The surface this binder covers is mostly helical, a patch where hydrophobic side chains lie beside acidic ones. It belongs to an archaeal protein adenylyltransferase, and the binder is a nanobody. All structures and outcomes here come from computation, not experiment.

Target: MKTKSEVLKILETDFQFLRENFHVDKIGLFGSYARQEQSEKSDLDLLINFETTPDFIQLVELEGYLSDLLDIKVEILTSGGIKDRVRPNIMKDMEFVKVKSK

Starting nanobody: QVQLQESGGGLVQAGGSLRLSCAASGSISSNSIMGWYRQAPGKQRELVAVIHRRAERYADSVKGRFTISRDNAKNTVYLQMDSLRPEDTAVYYCNASDTGYSGDNYWGQGTQVTVSS

Modelled complex:
């Protein structure tokens, strides 16, 4: 079972690949992993912003890739997919992946 | 070359269940996206469910009722359909696509699912 810090570091290290191959702009960690309350069966919840709006197939492709990279089932939420009434709960625990300038 | 063959369709009463199977022949990568689409008479083909590695996604209309799964050893993908409704009546098609720029795309011939009241 990976920790919050391990997940963030792996995503940070892979971020250039994600930007170049999946058009990822920003990644936020929320849910049980962000609160450090995860169990072995917990999904990893990621909020991901993209340079262009992804379609359904692009999302499942990225989820599969990240799930294998992290060895955790990943669920991606896009900004457009967040209902207003649940946004505060998602954002209060949010921790964003650090992006280095190149 | 990949060939896809669906099976498991039929007539079922509302509230019932069916399990569709899609067997793939030929070389299909474990990295392929596989999925199920459906088309009712007079409607456009719509996505039902897709699976890629351990990730799966569902159309809102079937979420909670349908489950996609994959058996890599049998080169087969399944669609478990529970709590069926008359509006689920359609021809169901299996699809396999390679991820990447080539975009090779394979379709089965379809299997009819009919849900009666």
């Amino acid at each position: 079972m990976k920790t919050k810090s391990e997940v963030l570091k792996i995503l940070e290290t892979d971020f250039q690949f994600l930007r170049e191959n999946f058009h990822v702009d920003k990644i936020g960690l929320f849910g049980s992993y962000a609160r450090q309350e995860q169990s072995e069966k917990s999904d990893l919840d990621l909020l991901i912003n993209f340079e262009t709006t992804p379609d359904f197939i692009q999302l499942v492709e990225l989820e599969g890739y990240l799930s294998d990279l992290l060895d955790i089932k990943v669920e991606i939420l896009t900004s457009g997919g967040i209902k207003d009434r649940v946004r505060p709960n998602i954002m209060k625990d949010m921790e964003f992946v650090k992006v280095k300038s190149k | 070359q990949v060939q896809l063959q669906e099976s498991g369709g039929g007539l079922v009463q509302a509230g019932g269940s069916l399990r569709l199977s899609c067997a793939a022949s030929g070389s299909i990568s474990s990295n392929s996206i596989m999925g199920w689409y459906r088309q009712a008479p007079g409607k456009q083909r719509e996505l039902v469910a897709v699976i890629h590695r351990r990730a799966e996604r569902y159309a809102d209309s079937v979420k909670g009722r349908f489950t996609i799964s994959r058996d890599n050893a049998k080169n087969t993908v399944y669609l478990q359909m529970d709590s069926l409704r008359p509006e689920d009546t359609a021809v169901y098609y299996c699809n396999a696509s390679d991820t990447g720029y080539s975009g090779d795309n394979y379709w089965g011939q379809g299997t009819q699912v009919t849900v009666s009241s």

Numbering runs sequentially along each chain, not by an antibody scheme. Each design edits the nanobody that is the best design so far and is compared with it.

Q: In CDR1, I33 rests on target V60 and E61; in CDR2, V50 rests on target F56 and V60. Do I to S at position 33 and V to L at position 50 impair predicted binding?

A: Yes, severely, and the design cannot be placed reliably on the target. Serine may give up hydrophobic contact, or leucine may crowd the patch. Both edits are dropped.

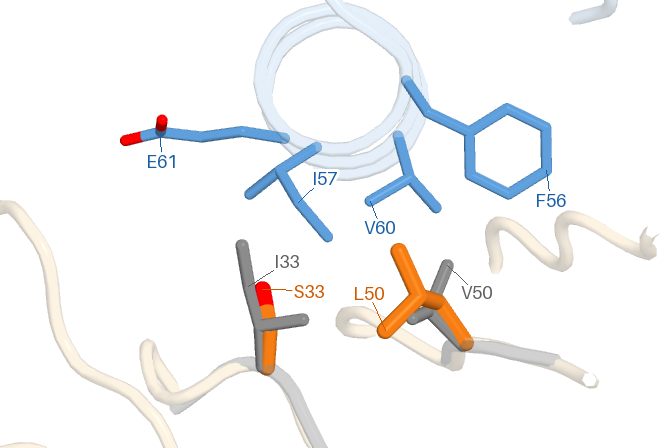
I33S and V50L overlaid on the earlier pose by target F56, I57, V60 and E61, with old side chains gray, new ones orange and target residues blue. These views use one predicted model apiece and draw its polar contacts as dashes; some don't hold up in repeat predictions, and the text doesn't count them.

Q: In CDR2, R53 touches target G64 and forms a salt bridge with D68. R57 covers target F56, L59 and V60, pairs with E63 and hydrogen-bonds to the I76 backbone. How is predicted binding affected by R to E at position 53 and R to Y at position 57?

A: Very negatively, with no dependable pose. Losing positive charge and adding a carboxylate beside acidic residues is the likely cause. Neither edit stays.

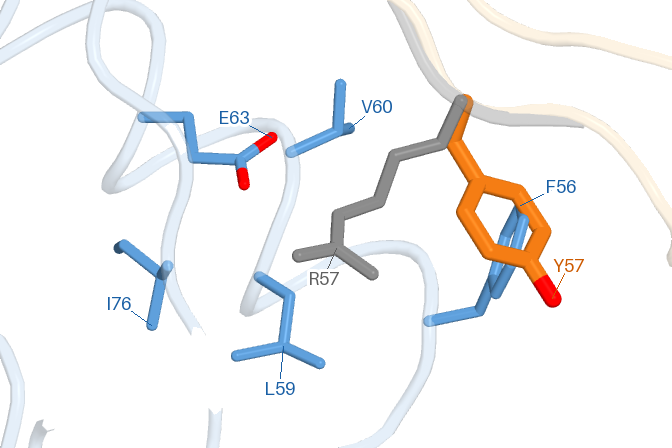
R57Y overlaid on the earlier pose by target F56, L59, V60, E63 and I76.

Q: Binder R53 pairs with target D68, E56 grazes target V60, E63 and K73, and CDR3's T99 meets target E61. Rate R to G at position 53, E to D at position 56 and T to I at position 99: helps, hurts or neutral?

A: The set hurts predicted binding badly and is discarded. The pose is uncertain; losing R53's salt bridge is plausible as a cause, but no edit is isolated.

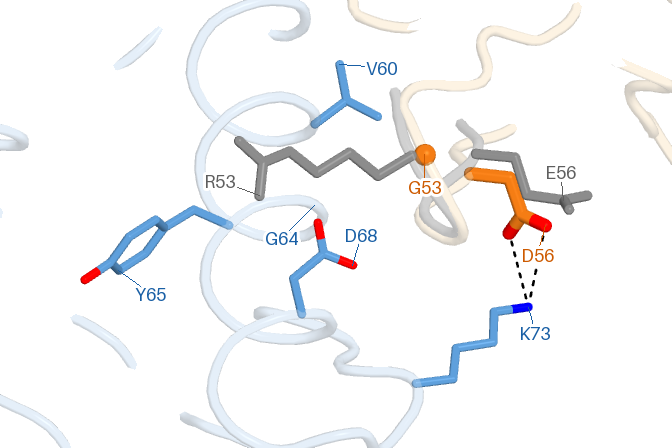
E56D and R53G with target V60, G64, Y65, D68 and K73.

Q: Binder H52 lies against target V60 and E61, hydrogen-bonding to the E61 backbone. Good or bad for predicted binding: H to F at position 52?

A: Good, and this becomes the best design so far. F52 gives up the hydrogen bond but extends to target G64, while binder R54 gains a hydrogen bond to the target's S67 backbone. Glycine leaves the helix surface open, which probably suits a larger, nonpolar ring.

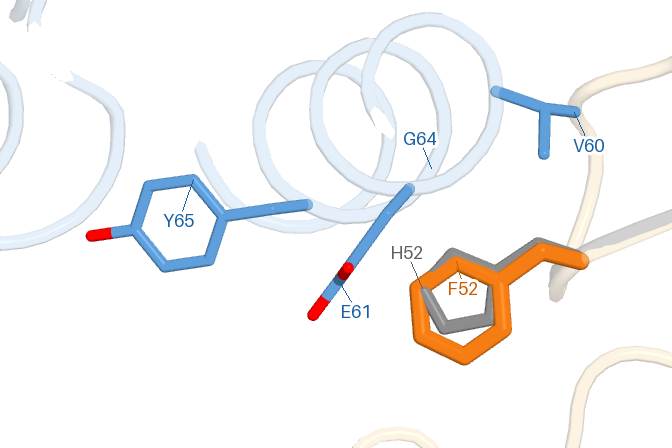
H52F with target V60, E61, G64 and Y65.

Q: Binder R54 contacts target S67 and pairs with D68 and D71, A55 touches target E63, and R57 links target E63, I76 and the hydrophobic patch. Do R to Y at position 54, A to N at position 55 and R to I at position 57 impair predicted binding?

A: Yes, greatly, and no trustworthy complex emerges. Stripping arginines from an acidic surface probably contributes. All are set aside.

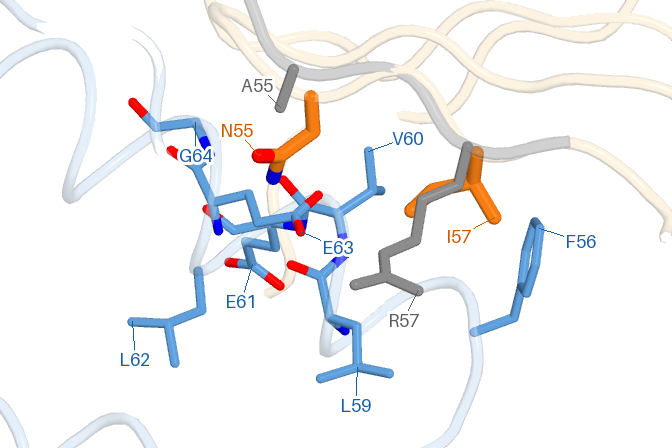
R57I and A55N overlaid on the earlier pose by target F56 and L59 through G64.

Q: Binder R54 bridges target D68 and D71, while Y58 only brushes target F56. How is predicted binding affected by R to Y at position 54 and Y to I at position 58?

A: Very negatively; the pose is unresolved and the pair is dropped. Tyrosine cannot form salt bridges, making position 54 the likelier cause.

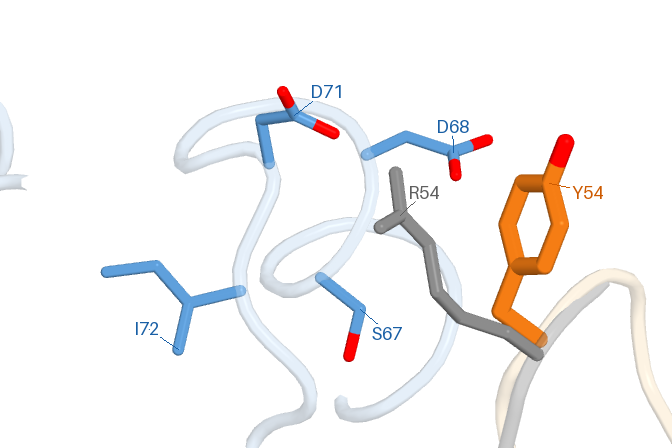
R54Y overlaid on the earlier pose by target S67, D68, D71 and I72.

Q: G100, in CDR3, makes no consistent contact with the target. Rate G to A at position 100: helps, hurts or neutral?

A: About neutral in the prediction. The added methyl finds no lasting partner either, and glycine stays.

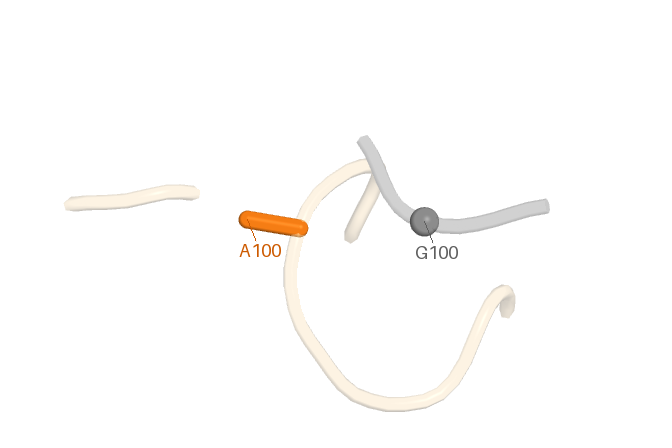
G100A, with no target residue near enough to draw.

Q: Binder I33 now leans on target V60. Good or bad for predicted binding: I to V at position 33?

A: Good, and the edit is kept. V33 touches target I57, V60 and E61, although binder E56 loses a salt bridge with target K73. The shorter side chain may let this loop settle more snugly.

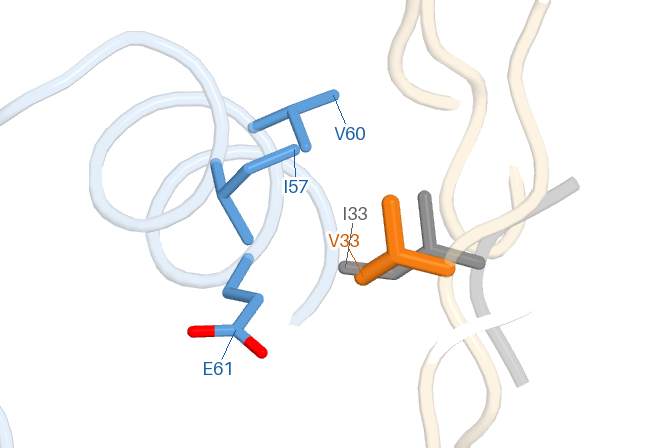
I33V with target I57, V60 and E61.

Q: Neither S97 nor G100 in CDR3 holds on to the target. Do S to K at position 97 and G to A at position 100 impair predicted binding?

A: No, they improve it, and both carry forward. Neither new residue makes a persistent contact, so contacts do not explain the gain. Since A100 alone was neutral earlier, the lysine may matter, perhaps through attraction to the acidic surface.

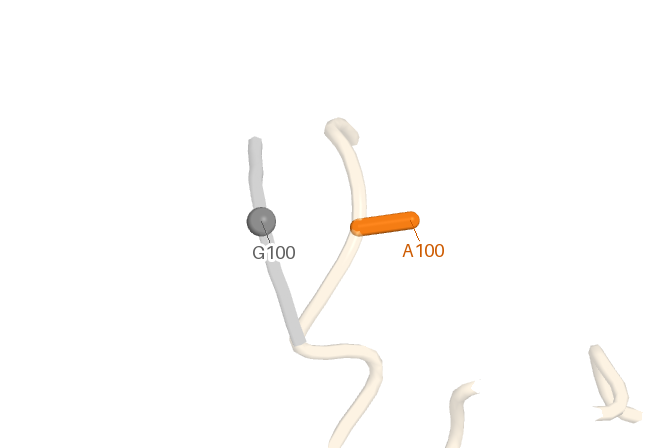
G100A, with no target residue within drawing range.

Q: Binder E56 skims target V60, E63 and K73. How is predicted binding affected by E to I at position 56?

A: Negatively, so the edit is dropped. I56 still skims V60 and E63 but not K73. Such faint contacts explain little; a wholly nonpolar side chain may be ill suited to this fringe position.

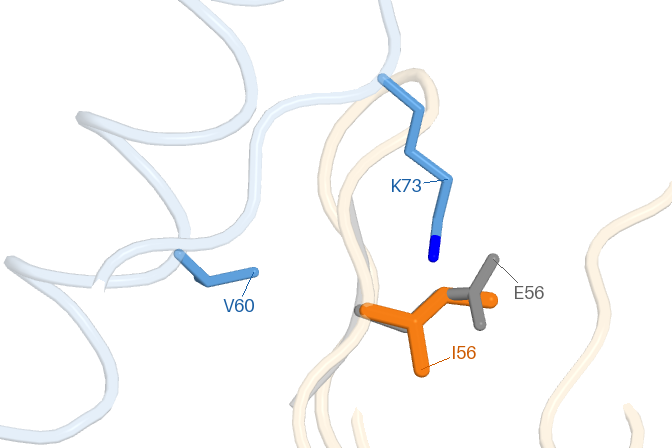
E56I with target V60 and K73.

Q: Binder R54 rests on target S67 and pairs with D68 and D71. Rate R to Q at position 54: helps, hurts or neutral?

A: It hurts predicted binding and is not kept. Q54 merely grazes target K73, and the salt bridges vanish. Polarity without charge seems insufficient.

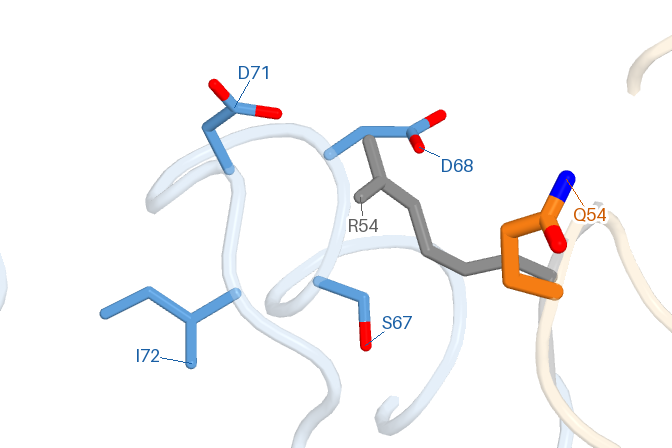
R54Q with target S67, D68, D71 and I72.

Q: Binder R54 has those same partners. Good or bad for predicted binding: R to T at position 54?

A: Bad, so arginine remains. T54 makes only glancing contact with target S67 and K73, apparently lacking the reach and charge to engage the aspartates.

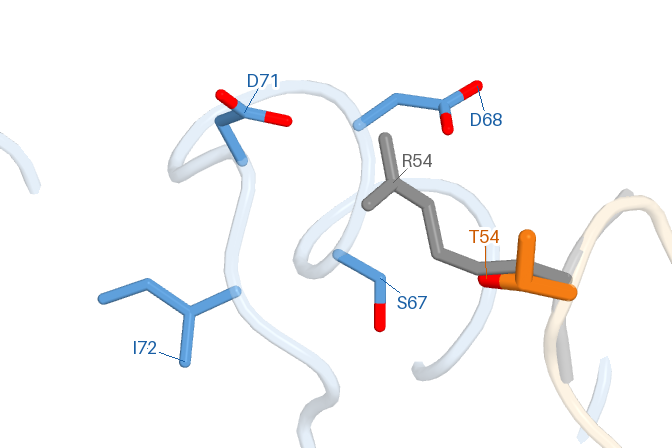
R54T with target S67, D68, D71 and I72.

Q: Binder V33 meets target I57, V60 and E61, E56 grazes target V60, E63 and K73, and T99 brushes target E61. Do V to I at position 33, E to T at position 56 and T to G at position 99 impair predicted binding?

A: No, they improve it, giving a new best design so far. I33 touches I57 and E61, while T56 and G99 stay marginal. Binder A100 now sits against target I57 and Q58, and its backbone hydrogen-bonds to E61. Glycine's flexibility may let CDR3 move in, but no single edit can be credited.

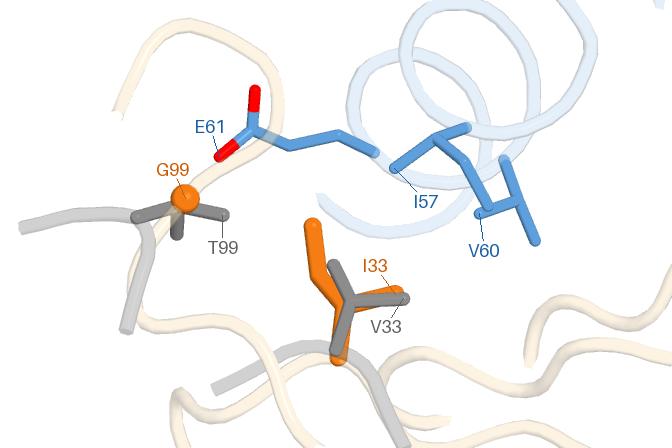
V33I and T99G with target I57, V60 and E61.

Q: Binder Y58 lightly touches target F56. How is predicted binding affected by Y to I at position 58?

A: It isn't, really, and tyrosine stays. I58 touches F56 just as lightly. This supports blaming R54Y for the earlier result with both edits.

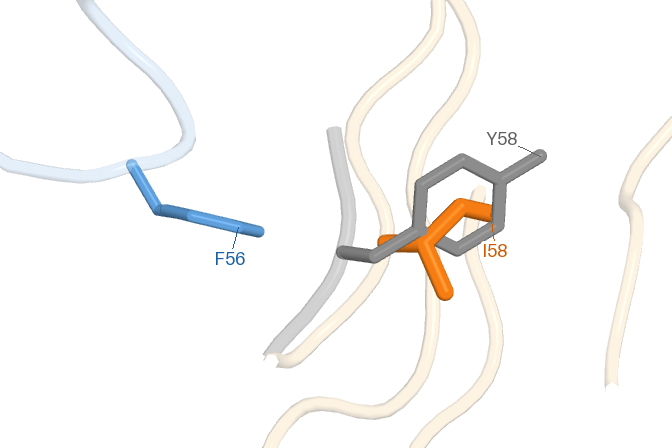
Y58I with target F56.

Q: Binder F52 covers target V60, E61 and G64, and CDR3's Y101 lies against target F22, H23 and Q58. Rate F to I at position 52 and Y to L at position 101: helps, hurts or neutral?

A: They hurt predicted binding heavily, leave the placement doubtful and are dropped. Branched side chains may fit poorly where flat rings lay, though either edit could be responsible.

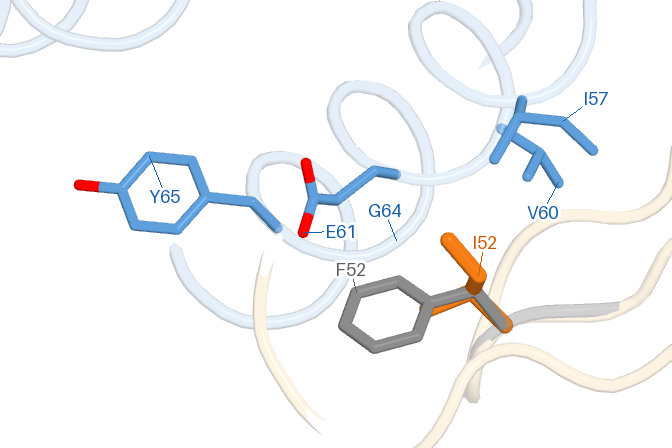
F52I overlaid on the earlier pose by target I57, V60, E61, G64 and Y65.

Q: Binder R57 lies along target L59 and V60, pairs with E63 and hydrogen-bonds to the I76 backbone. Good or bad for predicted binding: R to Q at position 57?

A: Very bad, and arginine stays. Q57 retains V60 and hydrogen-bonds to E63, but loses the salt bridge, L59 and I76. Both length and charge appear to matter.

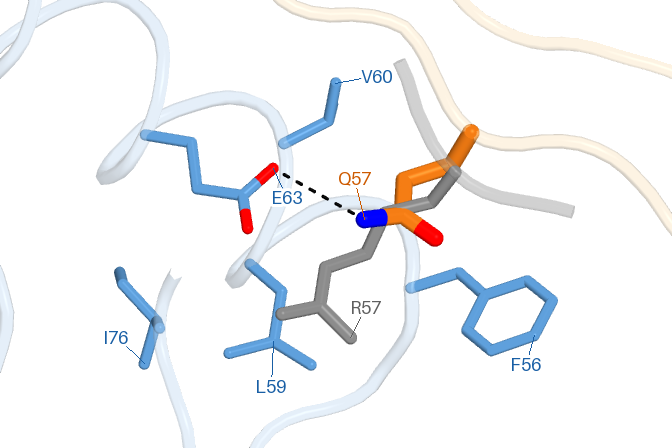
R57Q with target F56, L59, V60, E63 and I76.

Q: Binder A55 touches target E63, and Y101 meets target F22, H23 and Q58. Do A to T at position 55 and Y to F at position 101 impair predicted binding?

A: Yes, sharply, with no credible pose, so neither is kept. Threonine may crowd E63, or the tyrosine hydroxyl may matter; the contacts cannot decide.

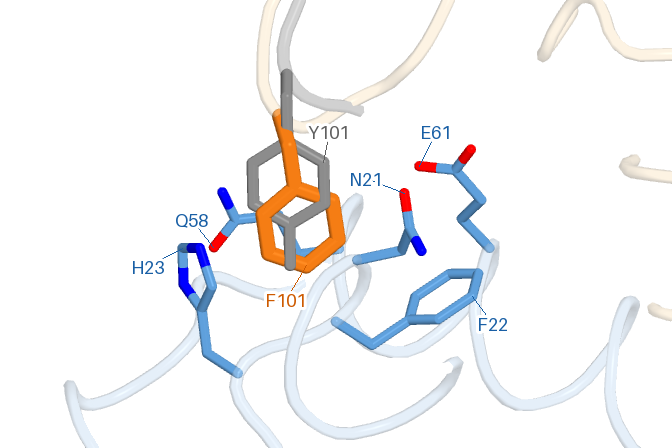
Y101F with target N21, F22, H23, Q58 and E61.

The best design overall carries H52F, E56T, S97K, T99G and G100A, with isoleucine restored at position 33. It is predicted to bind far better than the start, through a confidently modelled interface.

Final nanobody: QVQLQESGGGLVQAGGSLRLSCAASGSISSNSIMGWYRQAPGKQRELVAVIFRRATRYADSVKGRFTISRDNAKNTVYLQMDSLRPEDTAVYYCNAKDGAYSGDNYWGQGTQVTVSS

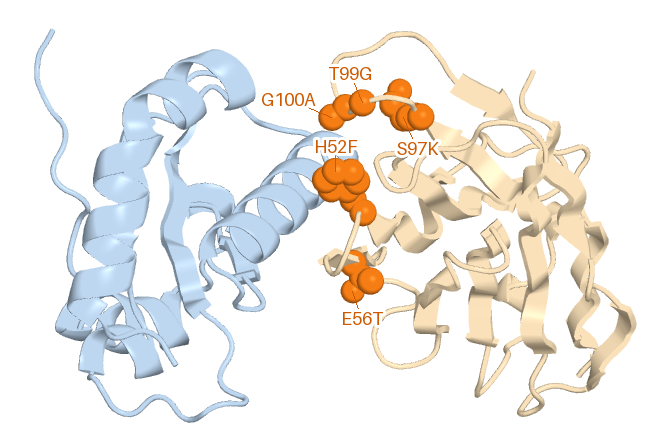
The final complex, target pale blue and binder pale orange, with side chains that differ from the start as orange spheres.

On this target, the predictions favor positive charge along the acidic edge of a hydrophobic patch. Binder R57 should reach target E63 and the I76 backbone, and R54 should reach D68 and D71; substituting either alone weakens predicted binding. R53 also pairs with D68, though it is never edited alone.

Over the patch, they favor phenylalanine at binder position 52, against target V60, E61 and G64, supported by isoleucine or valine at 33, L47 and V50. In CDR3, the favored combination puts K97 against target I57, small residues at 99 and 100 near E61, and Y101 against F22, H23 and Q58. Binder position 58 tolerates isoleucine.

Avoid neutralizing the arginines or placing isoleucine at binder position 56. Enlarging V50 or A55, putting serine at 33 and replacing Y101 also look risky, though that evidence comes only from combined edits.